Shaping a minibinder for the tail completion and sheath stabilizer protein

The starting design is a 63-residue minibinder that lays a long loop and its third helix against its target, the tail completion and sheath stabilizer protein. All structures and binding outcomes here are computational predictions, and none has been measured.

Target sequence: MNQYSELLRYIKSLAQADILVNTVTKGDFDTLDLDKMNIFPLVHIAITGASFTNGSTVNFSVQVGCFDIRDINKEIRDNKFWEQDNEVDNHNTTLAVLNRMWLKMFVDFEENNITASESPSLDIYTFVRSNTLDGWILSFDVEVPNTTINLCTG

Starting binder sequence: SNPFPGVILRGIKIGGILFDDILRELFNKSDEEVLRFFRERFEDHDARILLELFKYQRDLARQ

Structure prediction before any mutation:
Amino acid sequence: MNQYSELLRYIKSLAQADILVNTVTKGDFDTLDLDKMNIFPLVHIAITGASFTNGSTVNFSVQVGCFDIRDINKEIRDNKFWEQDNEVDNHNTTLAVLNRMWLKMFVDFEENNITASESPSLDIYTFVRSNTLDGWILSFDVEVPNTTINLCTG
Amino acid sequence: SNPFPGVILRGIKIGGILFDDILRELFNKSDEEVLRFFRERFEDHDARILLELFKYQRDLARQ
């Protein structure tokens, strides 16, 4: 049984299919090396927990982050609050990526008898390292059958 | 292609509150009142970004 691997591969495939996403990474968010040269926008996928139920299912806790790099040197359109950078554009772009991924996941989960056990949440983030990254993290739980499922087939 | 402004935040929580509830309660409030709502829950710069997100979603709902 590879429900973890199937779920991870599925989410990775959704991110890779998005027209805006250039890099997909996985693992604990603490391990994400934001100084390493990624081509943005970047999606990071973390399956942060798993629990067995008394039934025939496994519950996974999932976080999907999307981030874009802030560029102070770009000319900013007439944004009275943010004249010297692209911060708001980055947050809009990364939110759009995560929203598209969520909408596809919602449909695919329903079609495969996978229950999202809670409403997803979105949390806004800015990471300041050698570069400044703007984005969001989408968080949700899913309950998948212990039987083999294949979310990656059409 | 250019995926576009169909950002749909229904059933999604921001700051632990369903966005549908935020939109309904603040739909007719001024930008200053909406910013104050977010400032009570988030640091100022995050609150300003959330105001712009709220305004975008409110505009979609008016159409």

In the binder's loop, Val7 rests on a target helix at Leu95, Ala96 and Asn99, and Ile12 meets target Trp102 and Leu122. Binder Lys13 forms backbone-to-backbone hydrogen bonds with target Pro120 and Leu122. From the binder's third helix, Ile49, Leu50 and Leu53 cover a largely hydrophobic patch that includes target Trp82, Leu95, Ile124 and Trp136. Each round makes one mutation in the parent, the best binder so far.

What happens when Leu18, a loop residue that grazes target Ser119, is mutated to Gln? Predicted affinity is lower, and the parent stays. The variant cannot be placed reliably on the target, and so faint an original contact does not explain the loss.

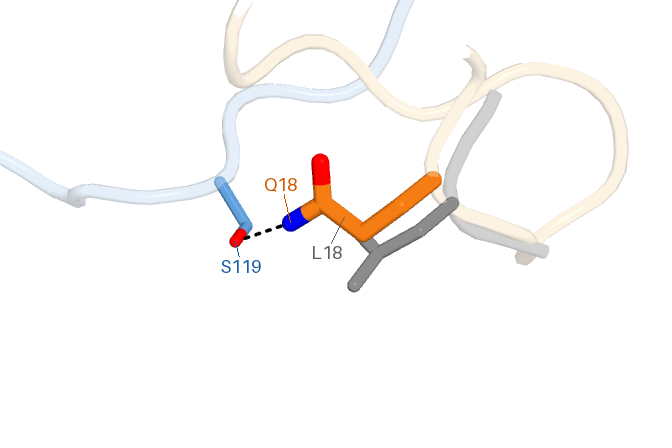
Leu18 to Gln, with the old side chain in gray, the new one in orange and target Ser119 in blue. These views use one predicted model apiece and draw its polar contacts as dashes; the text counts only contacts that most of the models share.

What does Pro3 to Leu do, at a loop position with no consistent target contact? It scores about level with the parent and is not kept. The leucine reaches target Val88, but that hydrophobic contact brings no clear benefit here.

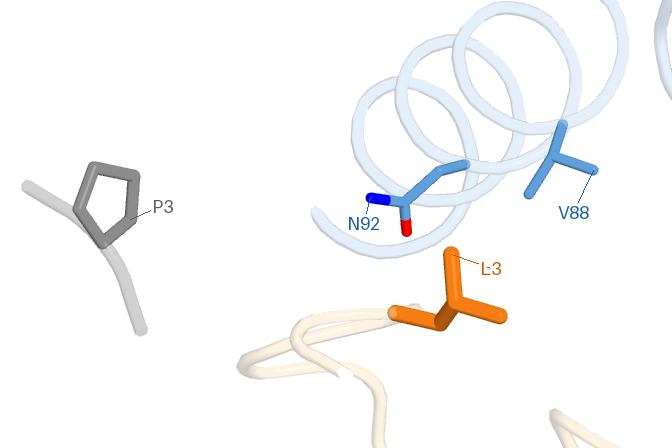
Pro3 to Leu beside target Val88 and Asn92, with the old binder laid onto the new pose.

How does Ile8 to Ala fare, where the loop just brushes target Asn99? It comes out behind in the prediction and is dropped. No dependable pose emerges; perhaps the loop needs more bulk here than a methyl group supplies.

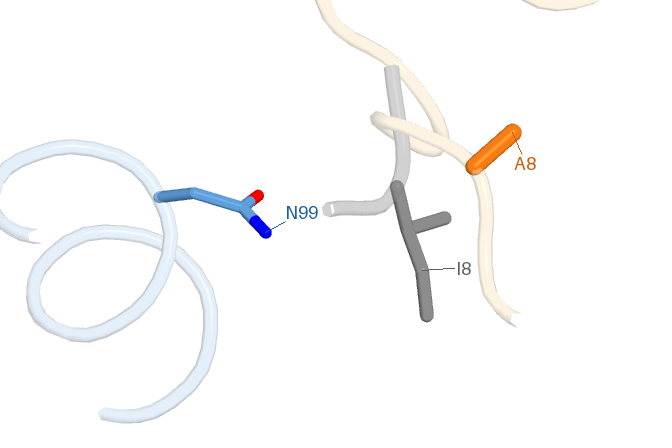
Ile8 to Ala beside target Asn99.

What about Ile8 to Phe, at the same light contact with target Asn99? Predicted binding is essentially unchanged, so Ile8 remains. The ring also just brushes Asn99. Taken with alanine, this suggests that hydrophobic bulk matters more here than exact shape.

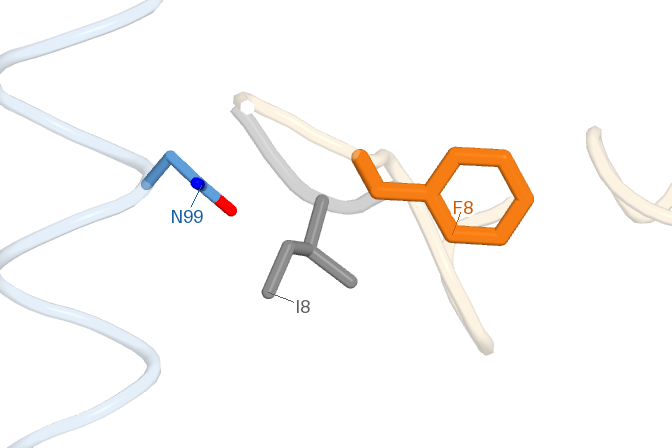
Ile8 to Phe beside target Asn99.

What follows from Val7 to Leu, where the loop sits against target Leu95, Ala96 and Asn99? The predicted effect is negative, and valine stays. The variant's placement is uncertain. Both residues are hydrophobic, so the longer leucine probably fits less well against the target helix.

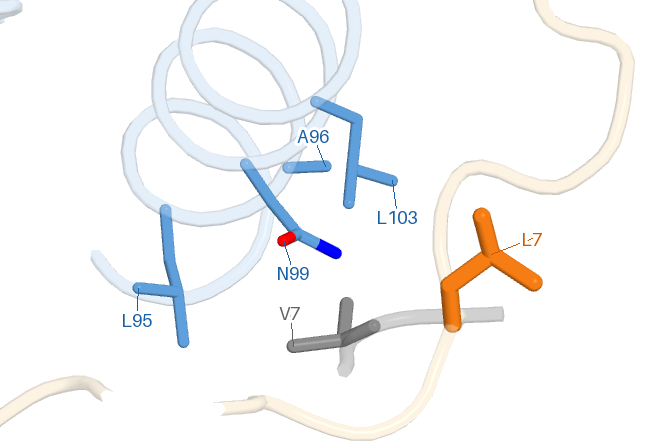
Val7 to Leu with target Leu95, Ala96, Asn99 and Leu103.

How does the third helix take Leu50 to Tyr, at its contact with target Trp136? The prediction is about even, and the parent stands. Tyrosine keeps that contact, meets target Ile124 and hydrogen-bonds to its backbone. Elsewhere, binder Phe4 gains target Leu95 while binder Ile49 loses target Glu87, so gains and costs may cancel.

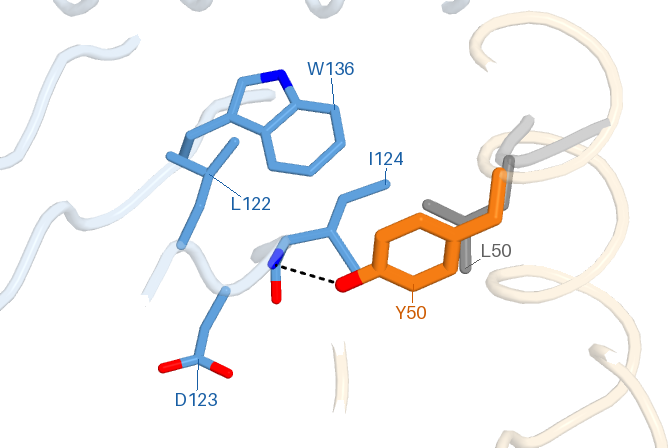
Leu50 to Tyr with target Leu122, Asp123, Ile124 and Trp136.

His45, in the same binder helix, hydrogen-bonds to target Glu87; what comes of His45 to Ser? Predicted affinity is higher, and this becomes the parent. Serine only skims Glu87, so the contacts do not explain the gain. A smaller residue may simply be easier to accommodate.

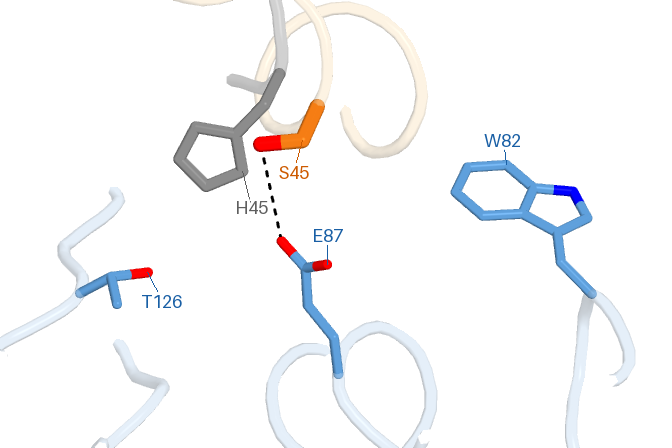
His45 to Ser with target Trp82, Glu87 and Thr126.

Next door, Asp46 lies against target Ile124; what does Asp46 to Glu bring? Predicted affinity hardly moves, and the mutation is left behind. Glutamate keeps the same contact and charge. New backbone hydrogen bonds, from binder Pro3 to target Asn92 and binder Gly15 to target Asp123, give no evident advantage.

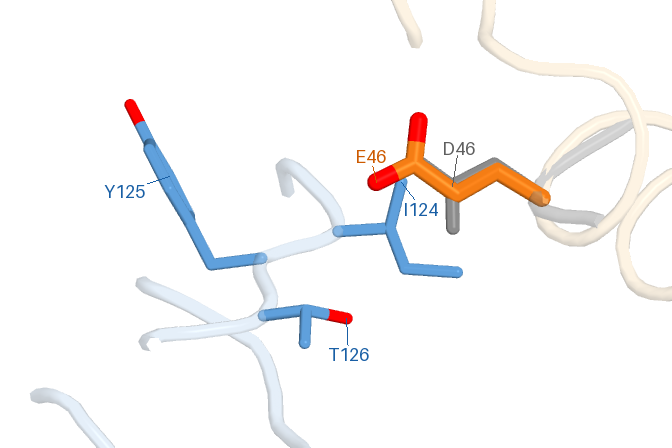
Asp46 to Glu with target Ile124, Tyr125 and Thr126.

What is the effect of Leu9 to Asn, at a loop residue in slight contact with target Asn99 and Leu122? It scores far below the parent and is discarded. No reliable pose is found. The leucine may support the loop's shape through hydrophobic packing that a polar amide cannot supply.

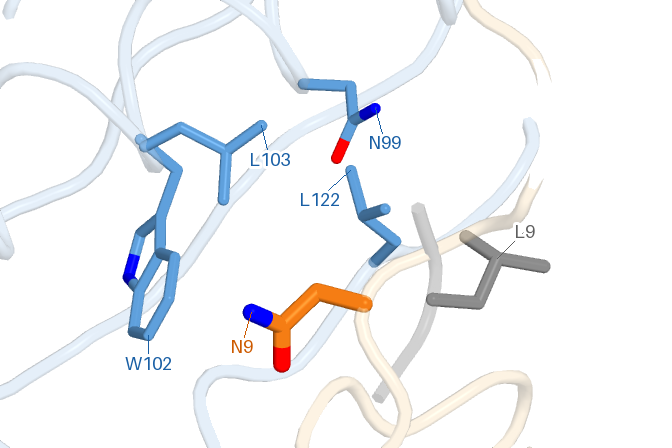
Leu9 to Asn with target Asn99, Trp102, Leu103 and Leu122.

How does Asp46 to His compare, at the helix's contact with target Ile124? Predicted binding is much stronger, and His46 joins Ser45 in the parent. The ring lies along target Ile124, Tyr125 and Thr126 and hydrogen-bonds to Thr126, a combination that likely suits this partly polar strand. Binder Gly15 also bonds to target Asp123, but it did so with glutamate to no clear effect.

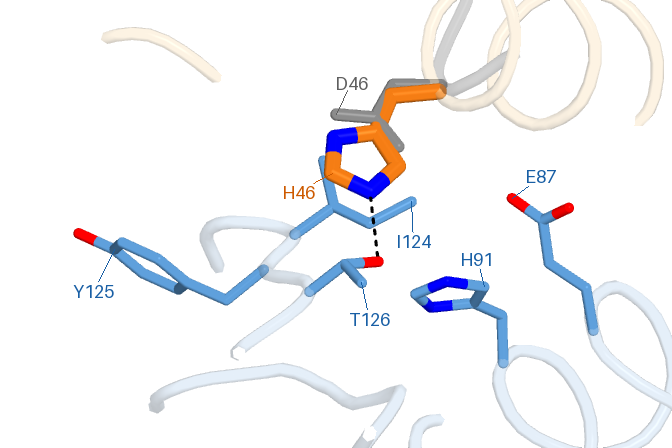
Asp46 to His with target Glu87, His91, Ile124, Tyr125 and Thr126.

What does the loop make of Ile12 to Arg, where it presses on target Leu122? The predicted effect is strongly negative, so Ile12 stays. The variant has no trustworthy placement. A long, charged side chain is probably a poor match for this hydrophobic spot beside the backbone pairing.

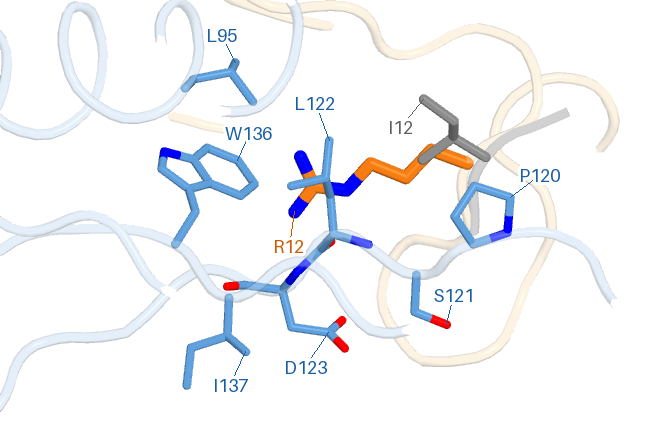
Ile12 to Arg, with the variant laid onto the earlier design's pose, near target Leu95, Pro120, Leu122 and Trp136.

What about His46 to Leu, replacing the ring that spans target Ile124 to Thr126 and bonds to the threonine? It comes out far behind in the prediction, and histidine is retained. Leucine still meets Ile124 and Tyr125 but loses Thr126 entirely. New contacts from binder Ile12 to target Pro120 and binder Leu50 to target Ile124 do not compensate, suggesting that engaging Thr126 is much of histidine's value.

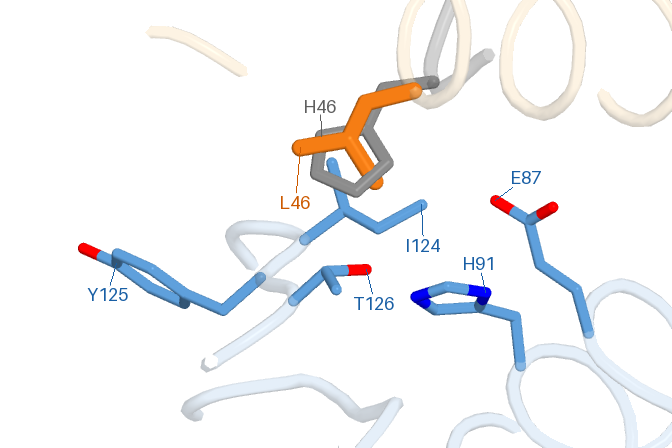
His46 to Leu with target Glu87, His91, Ile124, Tyr125 and Thr126.

How does Phe4 to Tyr turn out, where the parent's loop rests on target Asn92 and Leu95? The two designs score alike, and Phe4 remains. Tyrosine keeps Asn92 but gives up Leu95, a loss perhaps cushioned by other binder residues covering that leucine.

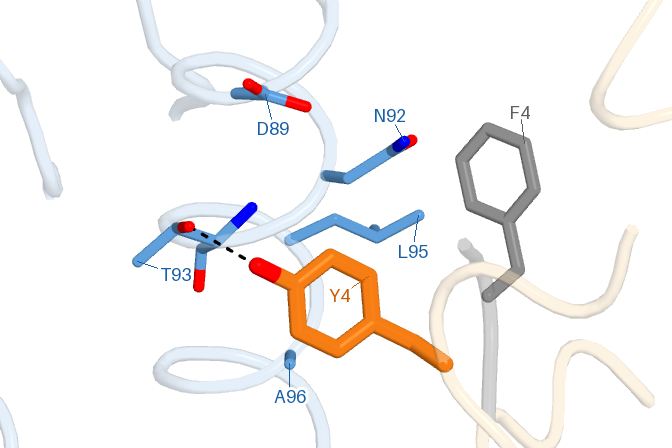
Phe4 to Tyr with target Asp89, Asn92, Thr93, Leu95 and Ala96.

What comes of Leu9 to Trp, at a residue that now only grazes target Leu122? Predicted affinity is far lower, and the parent stands. The pose shifts, and tryptophan finds no lasting target contact. Binder Phe4 and Val7 lose target Leu95, and binder Ile8 loses a backbone hydrogen bond to target Asn99. Together with asparagine, this suggests that the loop depends on both the size and the hydrophobicity of Leu9.

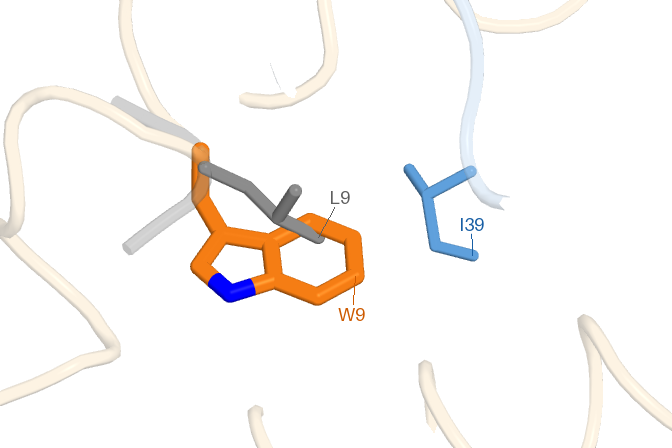
Leu9 to Trp with target Ile39, the old binder laid onto the new pose.

What does Pro3 to Leu do in the present parent, whose proline lightly touches target Asn92? It scores above the parent and is carried forward. Leucine now lies against both Val88 and Asn92 of the target helix, where earlier it reached only Val88. The intervening mutations may have seated the binder so that it can use both.

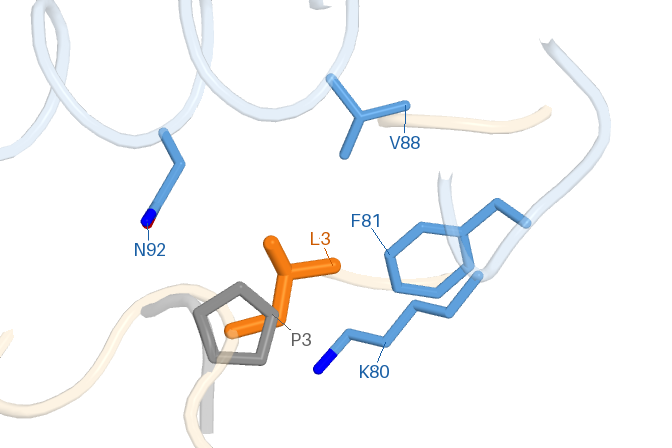
Pro3 to Leu with target Lys80, Phe81, Val88 and Asn92.

How does Gly11 to Val fare, where the loop skims target Ser119 and Pro120? Predicted binding is much weaker, so glycine stays. Valine only brushes those residues and target Glu118. Binder Ile12 gains target Pro120 and Ser121, and binder Glu52 gains target Trp82, but binder Leu3 loses both its contacts and binder Phe4 loses target Asn92. Glycine may permit a backbone shape that branched valine resists.

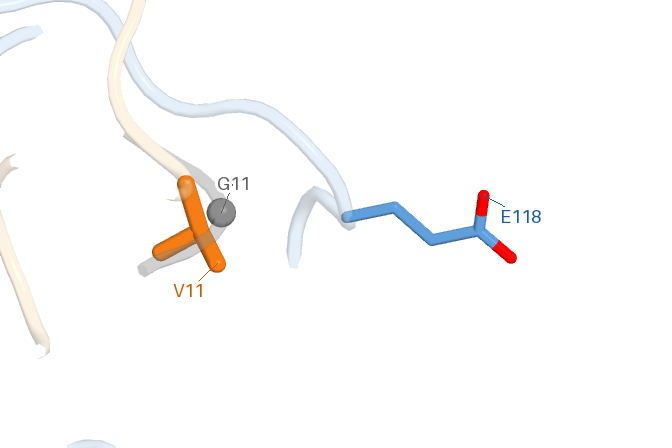
Gly11 to Val beside target Glu118.

What follows from Phe42 to His, at a loop residue leaning on target Ile124? The predicted effect is neutral, and the parent is unchanged. Histidine scarcely reaches Ile124, and binder Arg48 loses target Trp82, so neither contact appears decisive.

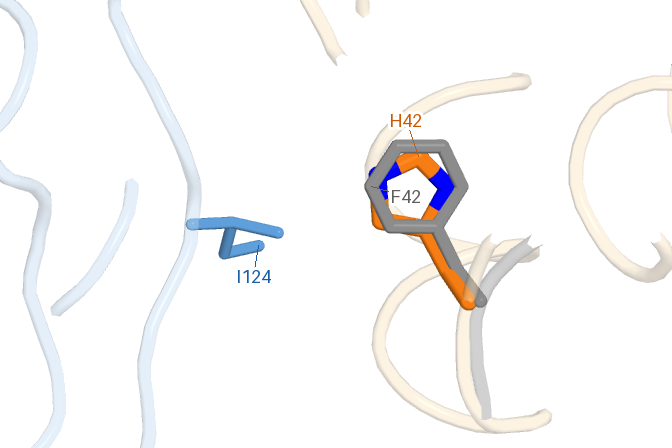
Phe42 to His beside target Ile124.

What does Arg48 to Met do, where the third helix meets target Trp82? Predicted affinity is about the same, and Arg48 stays. Methionine lies on the same tryptophan, suggesting that this contact does not need a positive charge.

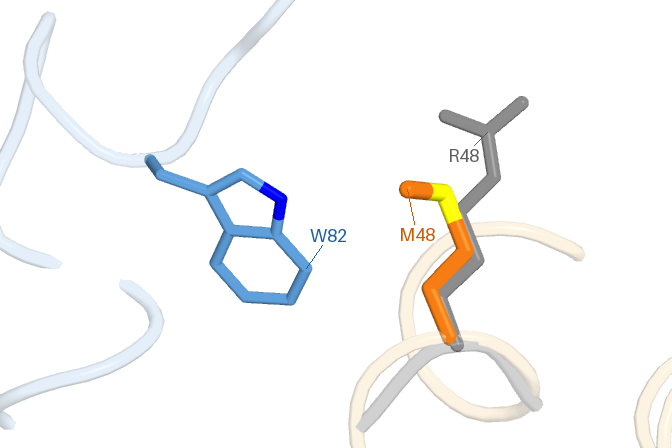
Arg48 to Met beside target Trp82.

The best design overall carries Pro3 to Leu, His45 to Ser and Asp46 to His. It comes out far ahead of the start in the prediction, with a confidently modelled interface.

Final binder sequence: SNLFPGVILRGIKIGGILFDDILRELFNKSDEEVLRFFRERFEDSHARILLELFKYQRDLARQ

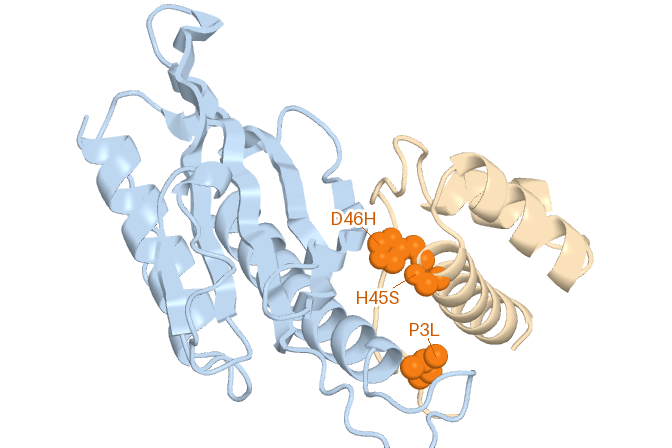
The whole final complex, with the target in pale blue, the binder in pale orange and the side chains that differ from the start as orange spheres.

What does this target want from a binder? The predictions favor a hydrophobic loop along the target helix: Leu3 on target Val88 and Asn92, an aromatic residue at binder position 4, compact Val7 on target Leu95, and a bulky residue at position 8. Further along, binder Ile12 covers target Leu122, while binder Lys13 pairs its backbone with target Pro120 and Leu122.

On the binder's third helix, they favor small Ser45, which hydrogen-bonds to target Glu87 in the final model, and especially His46, which both covers the target strand and bonds to its Thr126. Binder Ile49, Leu50 and Leu53 supply hydrophobic packing, though only position 50 was varied. Binder positions 42, 48 and 50 each tolerate the one alternative tried.

The predictions disfavor arginine at binder position 12, leucine at 7 or in place of His46, alanine at 8 and glutamine at 18. They also favor leaving binder Leu9 and Gly11 alone: these hardly touch the target, yet probably shape the loop that does.